# Mutating a minibinder against a Nocardiaceae polyketide cyclase

The target is a Nocardiaceae protein annotated as "polyketide cyclase / dehydrase and lipid transport", or possibly one domain of it.

Target sequence: MIRTVHAEMVFPFDPDQTWDFFFADQGQHLVNLSKQVAAVRDYHIRADGTPRYSMDLRIGPLTVSGTSDYTVFDRPRRTVNAVLSEPFGGVYEMRFEPVVLGTRVSTEWTVEATTHLGGLLLPMVAPLLARALRADLVTIARRACKESLCGP

Starting binder sequence: SIEEAQEKEYEKFMEIAEKIYKLLKEYLRAVKAGASKDKLYEILRKIKALLEKLKDMLKHPEKFSPENYEYSVFIYLMFFNVAEKLEEEVDS

Here is the predicted structure of the unmutated complex.
């Protein structure tokens, strides 16, 4: 079973600056700022320059545990990472598109249920995941405004 | 304050909900291990007992903020529905 969830937000900065609010410190910054990430283990940069780590994510009362492995890490435009975890995995994509007022940041998780329990949960969990994706964007936006003296 | 008491009630609800999720994972592991129907029913009974505790808390909506109450009802219904489907699978 598969569900796609989306979130997006316009940041009032160019794509290079916006990317850096998300991926400073070789990507570790976003992981440290995400409210959904409860634990991170074995964070490292592979020989090709892409991050890999293991994590526990909280989605309401649910915990999702596994690994995140970037397959595209194309500053300042796009990332793709494979999420190999239970009960949900799949592909997580971010895009950073220039627009007149700055940069449109889009996040998309193509969520795949990887267990029978995941399949039973996913139809009702999808709104919770969409809320989580939005929360991460808000957290980064709040931090970016504080660092750049950007108004709300 | 009222807001602090409401948040504390929501945290209590979520702790019980997390226990339900852990038992659901235990059920999955038991199925993979080839556990007996008796073992599977035992796990489902524990889940249903915790669901009754959540239902009892939801009888008092004034103890939650309106947003937290709506979310808690959603979580209860999600787990109730999953537990019912798993029981149907064991019954078959």
């Amino acid at each position: 079973m598969i569900r796609t969830v989306h979130a997006e937000m316009v940041f009032p900065f160019d794509p290079d600056q916006t990317w850096d609010f998300f991926f400073a410190d070789q990507g570790q910054h976003l992981v440290n700022l995400s409210k959904q990430v409860a634990a991170v283990r074995d964070y490292h940069i592979r020989a090709d320059g892409t991050p890999r780590y293991s994590m526990d994510l909280r989605i309401g009362p649910l915990t999702v545990s596994g690994t995140s492995d970037y397959t595209v890490f194309d500053r300042p435009r796009r990332t793709v990472n494979a999420v190999l975890s239970e009960p949900f995995g799949g592909v997580y994509e971010m895009r950073f598109e220039p627009v007149v007022l700055g940069t449109r940041v889009s996040t998309e998780w193509t969520v795949e249920a990887t267990t029978h329990l995941g399949g039973l949960l996913l139809p009702m969990v999808a709104p919770l995941l969409a809320r989580a994706l939005r929360a991460d964007l808000v957290t980064i936006a709040r931090r970016a405004c504080k660092e750049s003296l950007c108004g709300p | 304050s009222i807001e602090e008491a409401q948040e504390k009630e929501y945290e209590k609800f979520m702790e019980i909900a997390e226990k339900i999720y852990k038992l659901l994972k235990e059920y999955l592991r038991a199925v993979k291990a080839g556990a007996s129907k008796d073992k599977l029913y035992e796990i489902l009974r524990k889940i249903k007992a915790l669901l009754e505790k959540l239902k009892d808390m939801l009888k008092h909506p004034e103890k939650f903020s309106p947003e937290n109450y709506e979310y808690s009802v959603f979580i209860y219904l999600m787990f109730f529905n999953v537990a019912e489907k798993l029981e149907e699978e064991v019954d078959s």

All the structures and changes in binding described here are computed predictions, not experimental observations.

1. The first variant combines E18K and D91K. In binder helix 1, E18 lies against target P61 and forms a salt bridge with target R58; D91, in helix 3, has no stable contact with the target. Predicted affinity is much higher, and this becomes the working design. K18 still meets P61 and K91 makes no lasting contact, while binder Y21, I75 and F79 pick up target L117, L128 and L121, respectively. Trading a salt bridge for like charges hardly explains the gain, and neither mutation can be credited alone.

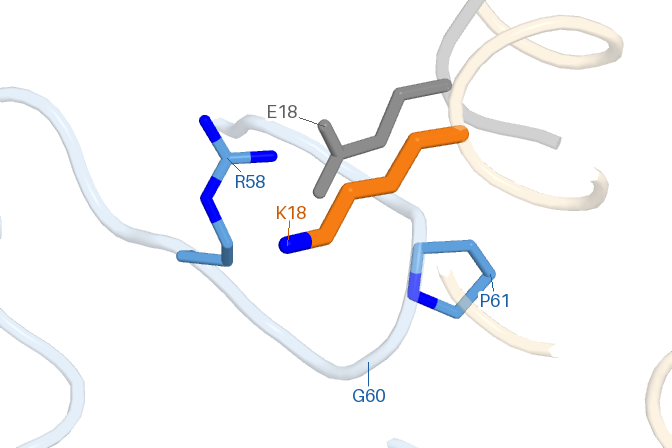
E18K beside target R58, G60 and P61, with the old side chain gray, the new one orange and target residues blue. These views use one predicted model apiece and draw its polar contacts as dashes; the text goes by what most predictions agree on, which may be fewer bonds.

2. Next come Y71E and F74H in helix 3, where Y71 touches target L128 and R131, and F74 covers target M124, P127 and L128. The modelled interface improves, and both mutations are carried forward. E71 forms a salt bridge with R131, while H74 stays against M124 and P127 and hydrogen-bonds to the M124 backbone. Either new polar interaction could account for the gain.

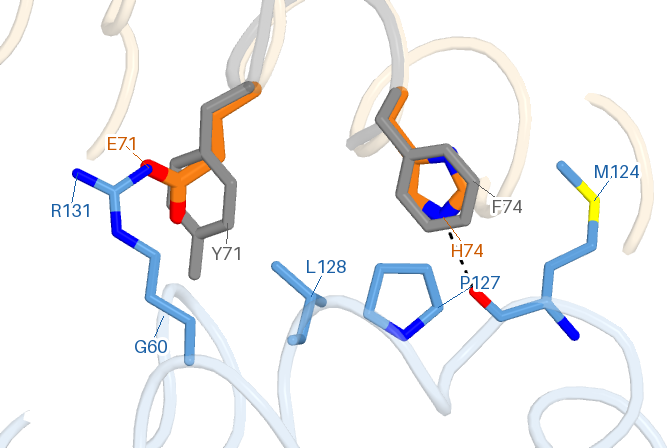
F74H and Y71E with target G60, M124, P127, L128 and R131.

3. Y21F is paired with N81V. Y21, in helix 1, rests against target L62, T63 and L117 and hydrogen-bonds to the T63 backbone; N81, in helix 3, touches target M124. The variant scores below the working design. F21 contacts target L62, P87 and L121 without the hydrogen bond, and V81 loses hold of the target. The missing hydroxyl is a plausible cause, though N81V may contribute.

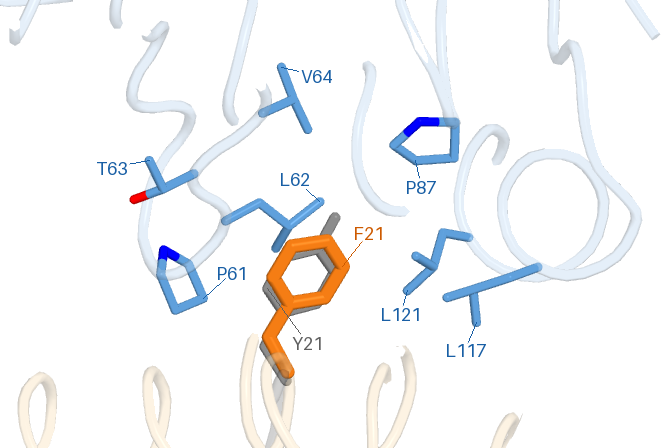
Y21F among target P61, L62, T63, V64, P87, L117 and L121.

4. Y21H and E89D change both the tyrosine bonded to target T63 and the helix 3 glutamate that hydrogen-bonds to target H116. By the model, this variant is far less likely to bind. It cannot be placed reliably on the target, so there are no new contacts to interpret. Both replacements are shorter and might fail to reach their partners, but that is conjecture.

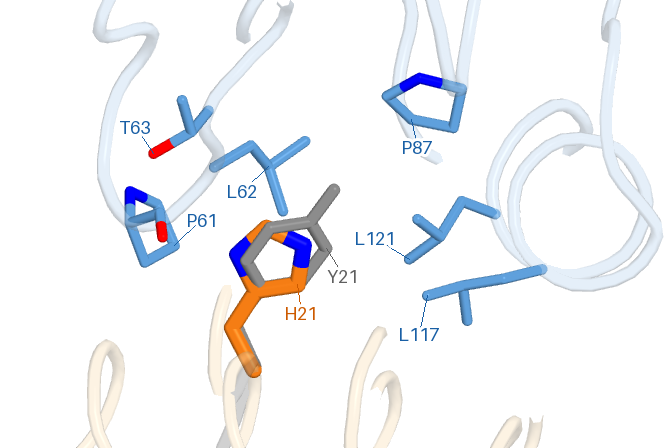
Y21H, overlaid on the earlier design's pose, with target P61, L62, T63, P87, L117 and L121.

5. K39R alters a helix 2 lysine that has no regular partner on the target. The mutation is predicted to be harmless but no real help, and it is not kept. R39 does not engage the target either, as one might expect of so conservative a change. A hydrogen bond appears between binder N68 and target R131 without evident benefit.

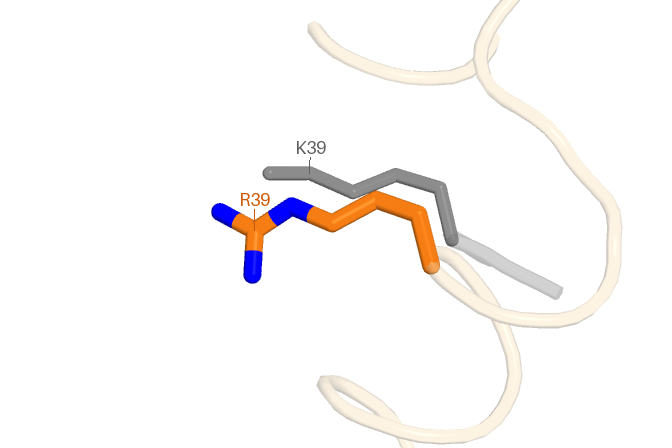
K39R, with no target residue near enough to be drawn.

6. Y21F now comes alone, removing the hydroxyl from the ring that sits against target L62, T63 and L117. Predicted affinity is lower. The phenylalanine again meets target L62, P87 and L121 and cannot hydrogen-bond to the T63 backbone. This mutation is therefore costly without N81V, probably because the hydroxyl both supplies a bond and positions the ring.

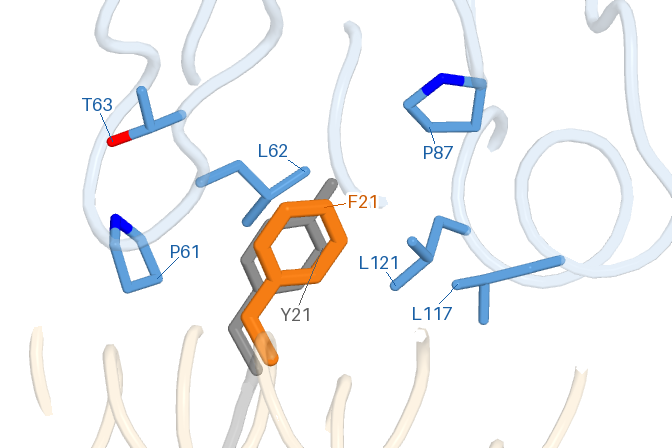
Y21F with target P61, L62, T63, P87, L117 and L121.

7. E67R and E89H replace glutamates at opposite ends of helix 3: E67 only grazes target R131, while E89 hydrogen-bonds to target H116. The modelled interface deteriorates sharply. The binder adopts a different pose, in which neither new residue holds a contact. Losing the H116 bond or bringing positive charge toward R131 might unsettle the original arrangement, but the effects cannot be separated.

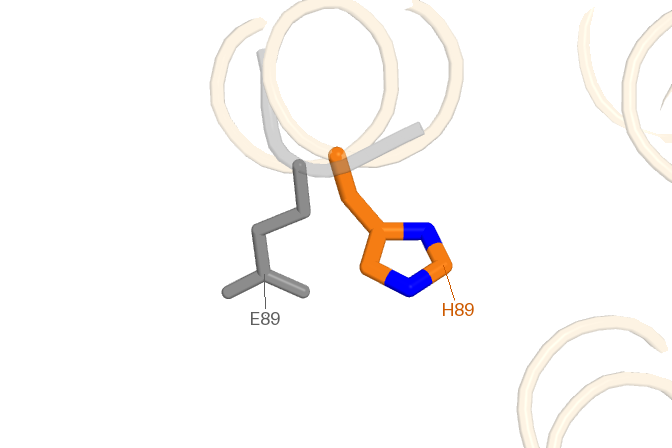
E89H, with the old binder overlaid on the new pose and no target residue close enough to draw.

8. Y21W puts a larger ring in place of the tyrosine that contacts target L62, T63 and L117. This is predicted to be harmful. W21 preserves the hydrogen bond to the T63 backbone and touches target L62, P87, L117 and L121, and binder K32 gains a salt bridge to target E86. However, binder I75 and F79 lose target L128 and L121, respectively, suggesting that the indole fits at the expense of packing elsewhere.

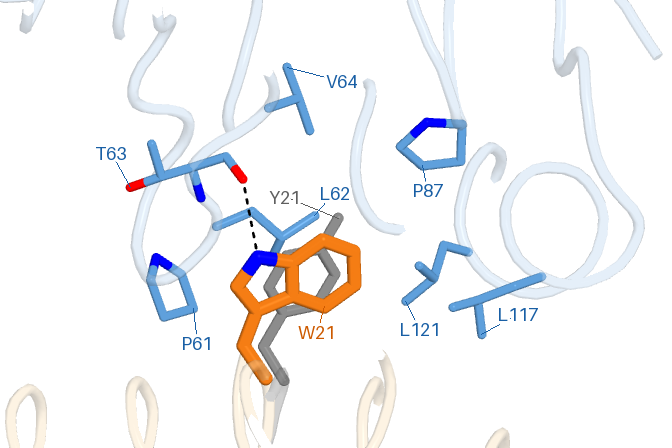
Y21W surrounded by target P61, L62, T63, V64, P87, L117 and L121.

9. V82W and K85E fall a turn apart on helix 3, where V82 nestles against target L120 and L121 and K85 lies along L120. The variant scores far below the working design, and the model finds no dependable binding pose. Tryptophan may be too large for the space valine fills, although the charge reversal at position 85 could also matter.

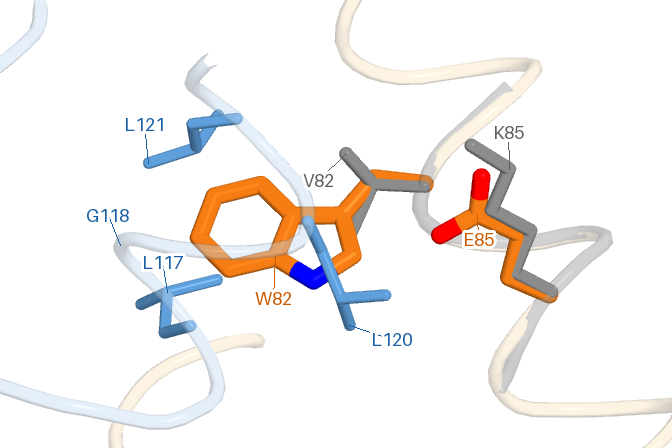
V82W and K85E, overlaid on the earlier design's pose, with target L117, G118, L120 and L121.

10. Y21W returns with K85M, replacing the tyrosine at target T63 and the lysine on target L120. By the model, this variant is less likely to bind. M85 retains L120 and W21 retains the backbone hydrogen bond, but binder F79 again loses target L121. As tryptophan alone is also unfavorable, its bulk is the likely problem, and methionine does not rescue it.

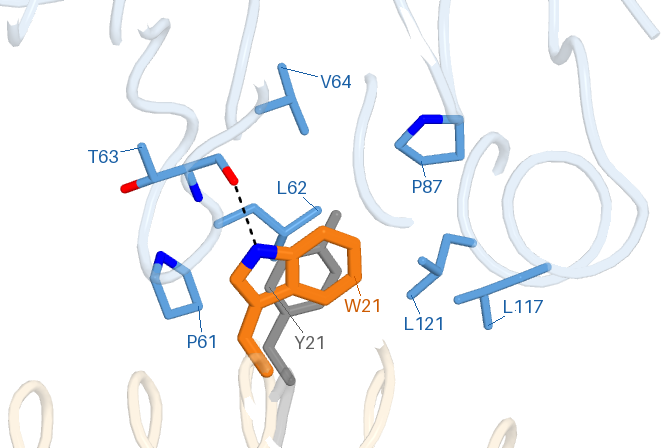
Y21W near target P61, L62, T63, V64, P87, L117 and L121.

11. The next variant carries K25E and F79Y. K25, in helix 1, just brushes target L117, whereas F79, in helix 3, sits against target P61, L62 and L121. Predicted affinity is lower. E25 is only marginally in contact, Y79 keeps just P61, and binder Y21 loses its hydrogen bond to target T63. An added hydroxyl may suit this nonpolar cluster poorly, though K25E cannot be excluded.

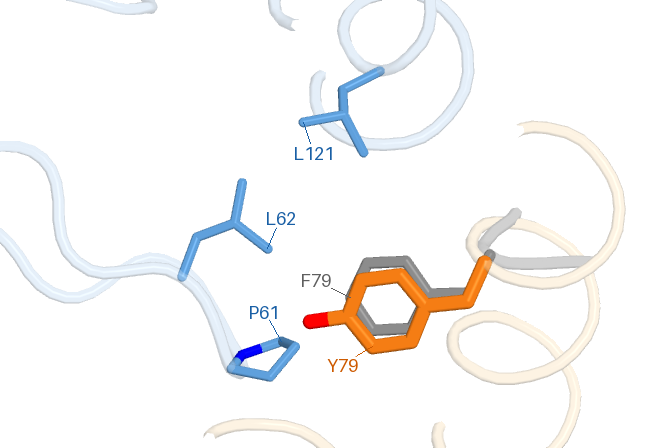
F79Y against target P61, L62 and L121.

12. E67D shortens the glutamate at the edge of target R131, and V82L enlarges the valine on target L120 and L121. Together they are predicted to be very harmful. L82 keeps both leucines, but D67 has no stable partner, binder E71 loses its salt bridge to R131, and binder Y21 no longer packs against target T63. Extra volume at position 82 may shift the binder, which would fit variant 9, but neither variant tests it alone.

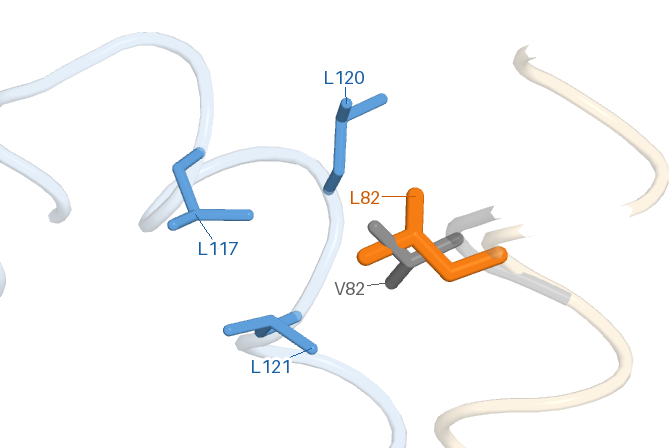
V82L next to target L117, L120 and L121.

13. K18E restores the starting glutamate beside target P61, while H74R replaces the histidine that touches target M124 and P127 and bonds to the M124 backbone. Predicted affinity is much lower. E18 still meets P61 but does not regain its salt bridge to target R58, and R74 keeps only P127. Losing M124 is a reasonable explanation, and undoing part of variant 1 may add to the cost.

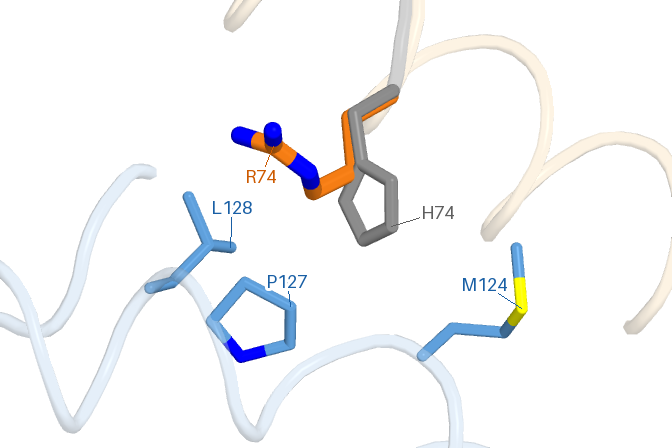
H74R with target M124, P127 and L128.

14. N68M changes a helix 3 asparagine that has no persistent target contact in the working design. The variant scores about level with that design and is not adopted. Methionine finds no steady partner either, so its extra nonpolar surface apparently goes unused.

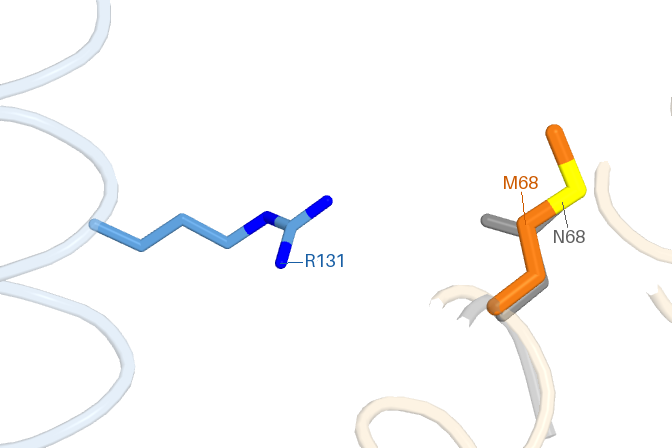
N68M near target R131.

15. Y21F and H74W replace the residues that hydrogen-bond to the target backbone at T63 and M124. The modelled interface deteriorates. W74 preserves its bond and adds target L128, whereas F21 touches T63 without bonding to it; binder I75 also loses L128. Y21F is unfavorable by itself and could explain the result, leaving the effect of H74W uncertain.

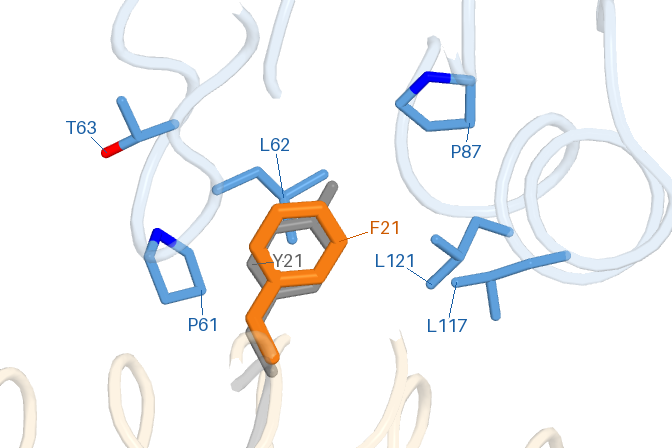
Y21F alongside target P61, L62, T63, P87, L117 and L121.

16. K18Q removes the charge from the residue lying against target P61. Predicted affinity is essentially unchanged, so lysine stays. Q18 makes the same contact, which suggests that positive charge is unnecessary here. Variants 1 and 13 may instead reflect a penalty for glutamate, though both include another mutation and the contacts offer no reason for such a penalty.

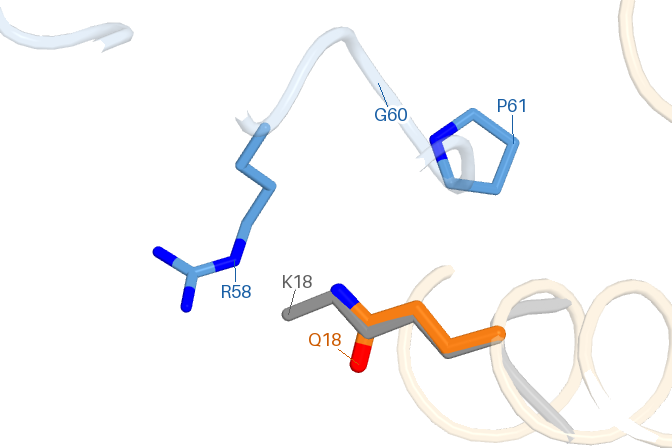
K18Q beside target R58, G60 and P61.

17. E71Y returns tyrosine to the position where glutamate forms a salt bridge with target R131. The mutation is predicted to be helpful and enters the working design. Y71 lies against both R131 and target L128, and binder N68 gains a hydrogen bond to R131. Aromatic packing seems to be worth more here than the charge pair. The design now differs from variant 1 only by F74H, which points to the histidine as the source of the gain in variant 2.

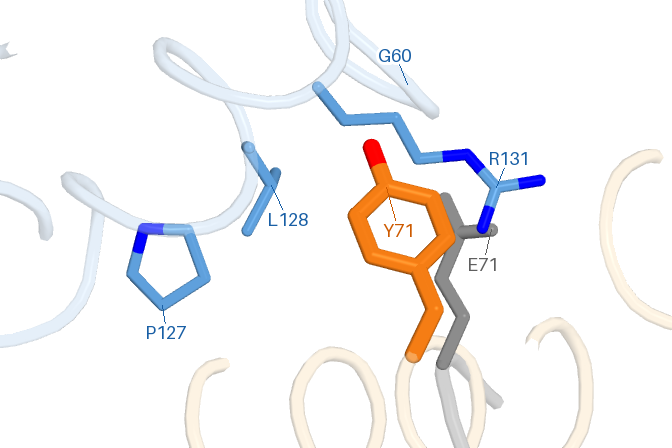
E71Y with target G60, P127, L128 and R131.

18. H74W is combined with M78F, one turn along helix 3. H74 touches target P127 and bonds to the target M124 backbone, while M78 fits among target L121, M124 and L128. By the model, the variant is much less likely to bind, and no trustworthy pose emerges. Two bulky, rigid rings may crowd the surface around M124. W74 is accommodated in variant 15, so suspicion falls on M78F or the combination.

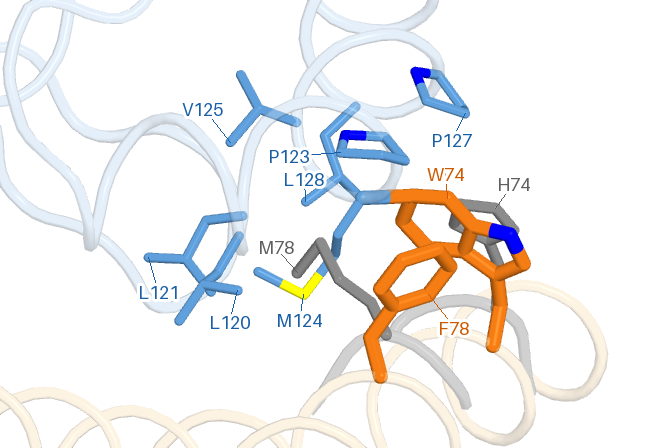
M78F and H74W, overlaid on the earlier design's pose, with target L120, L121, P123, M124, V125, P127 and L128.

The best design overall is variant 17, which carries E18K, F74H and D91K. Its predicted affinity is much higher than that of the starting binder, and its interface is modelled with confidence.

Final binder sequence: SIEEAQEKEYEKFMEIAKKIYKLLKEYLRAVKAGASKDKLYEILRKIKALLEKLKDMLKHPEKFSPENYEYSVHIYLMFFNVAEKLEEEVKS

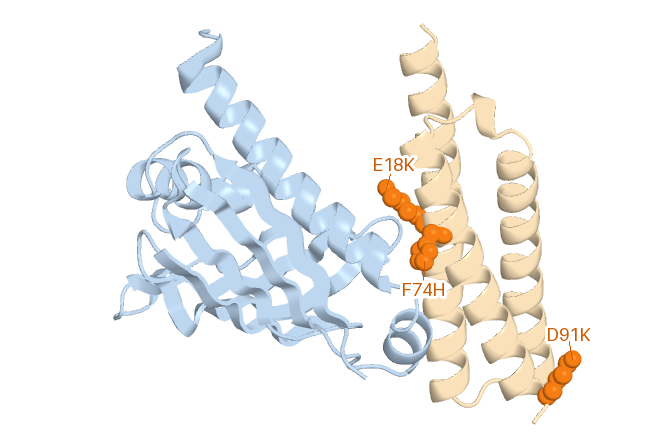
The whole final complex, with the target pale blue, the binder pale orange and side chains that differ from the start as orange spheres.

The predictions favor a binder that lays two helices across a largely nonpolar target surface. From helix 1, M14, A17 and K18 gather around target P61, and L24 meets target L117. From helix 3, I75, M78, F79, V82 and L86 cover target P61, L62, L120, L121, M124 and L128. This core appears to want closely fitting hydrophobic side chains: variants with a ring at 78, a hydroxyl at 79 or more bulk at 82 all fare worse, although each carries a second mutation.

Around the core, the model favors rings that both pack and hydrogen-bond to the target backbone. Binder position 21 prefers tyrosine, bonded to target T63, over phenylalanine or tryptophan, and position 74 prefers histidine, bonded to target M124, over phenylalanine. At 71, tyrosine against target L128 and R131 does better than a salt-bridging glutamate. On weaker evidence, the predictions favor keeping binder E89 for target H116 and using lysine or glutamine instead of glutamate at 18. They give no reason to trade packing for a salt bridge, and show no benefit from the mutations tried at binder positions 39 and 68.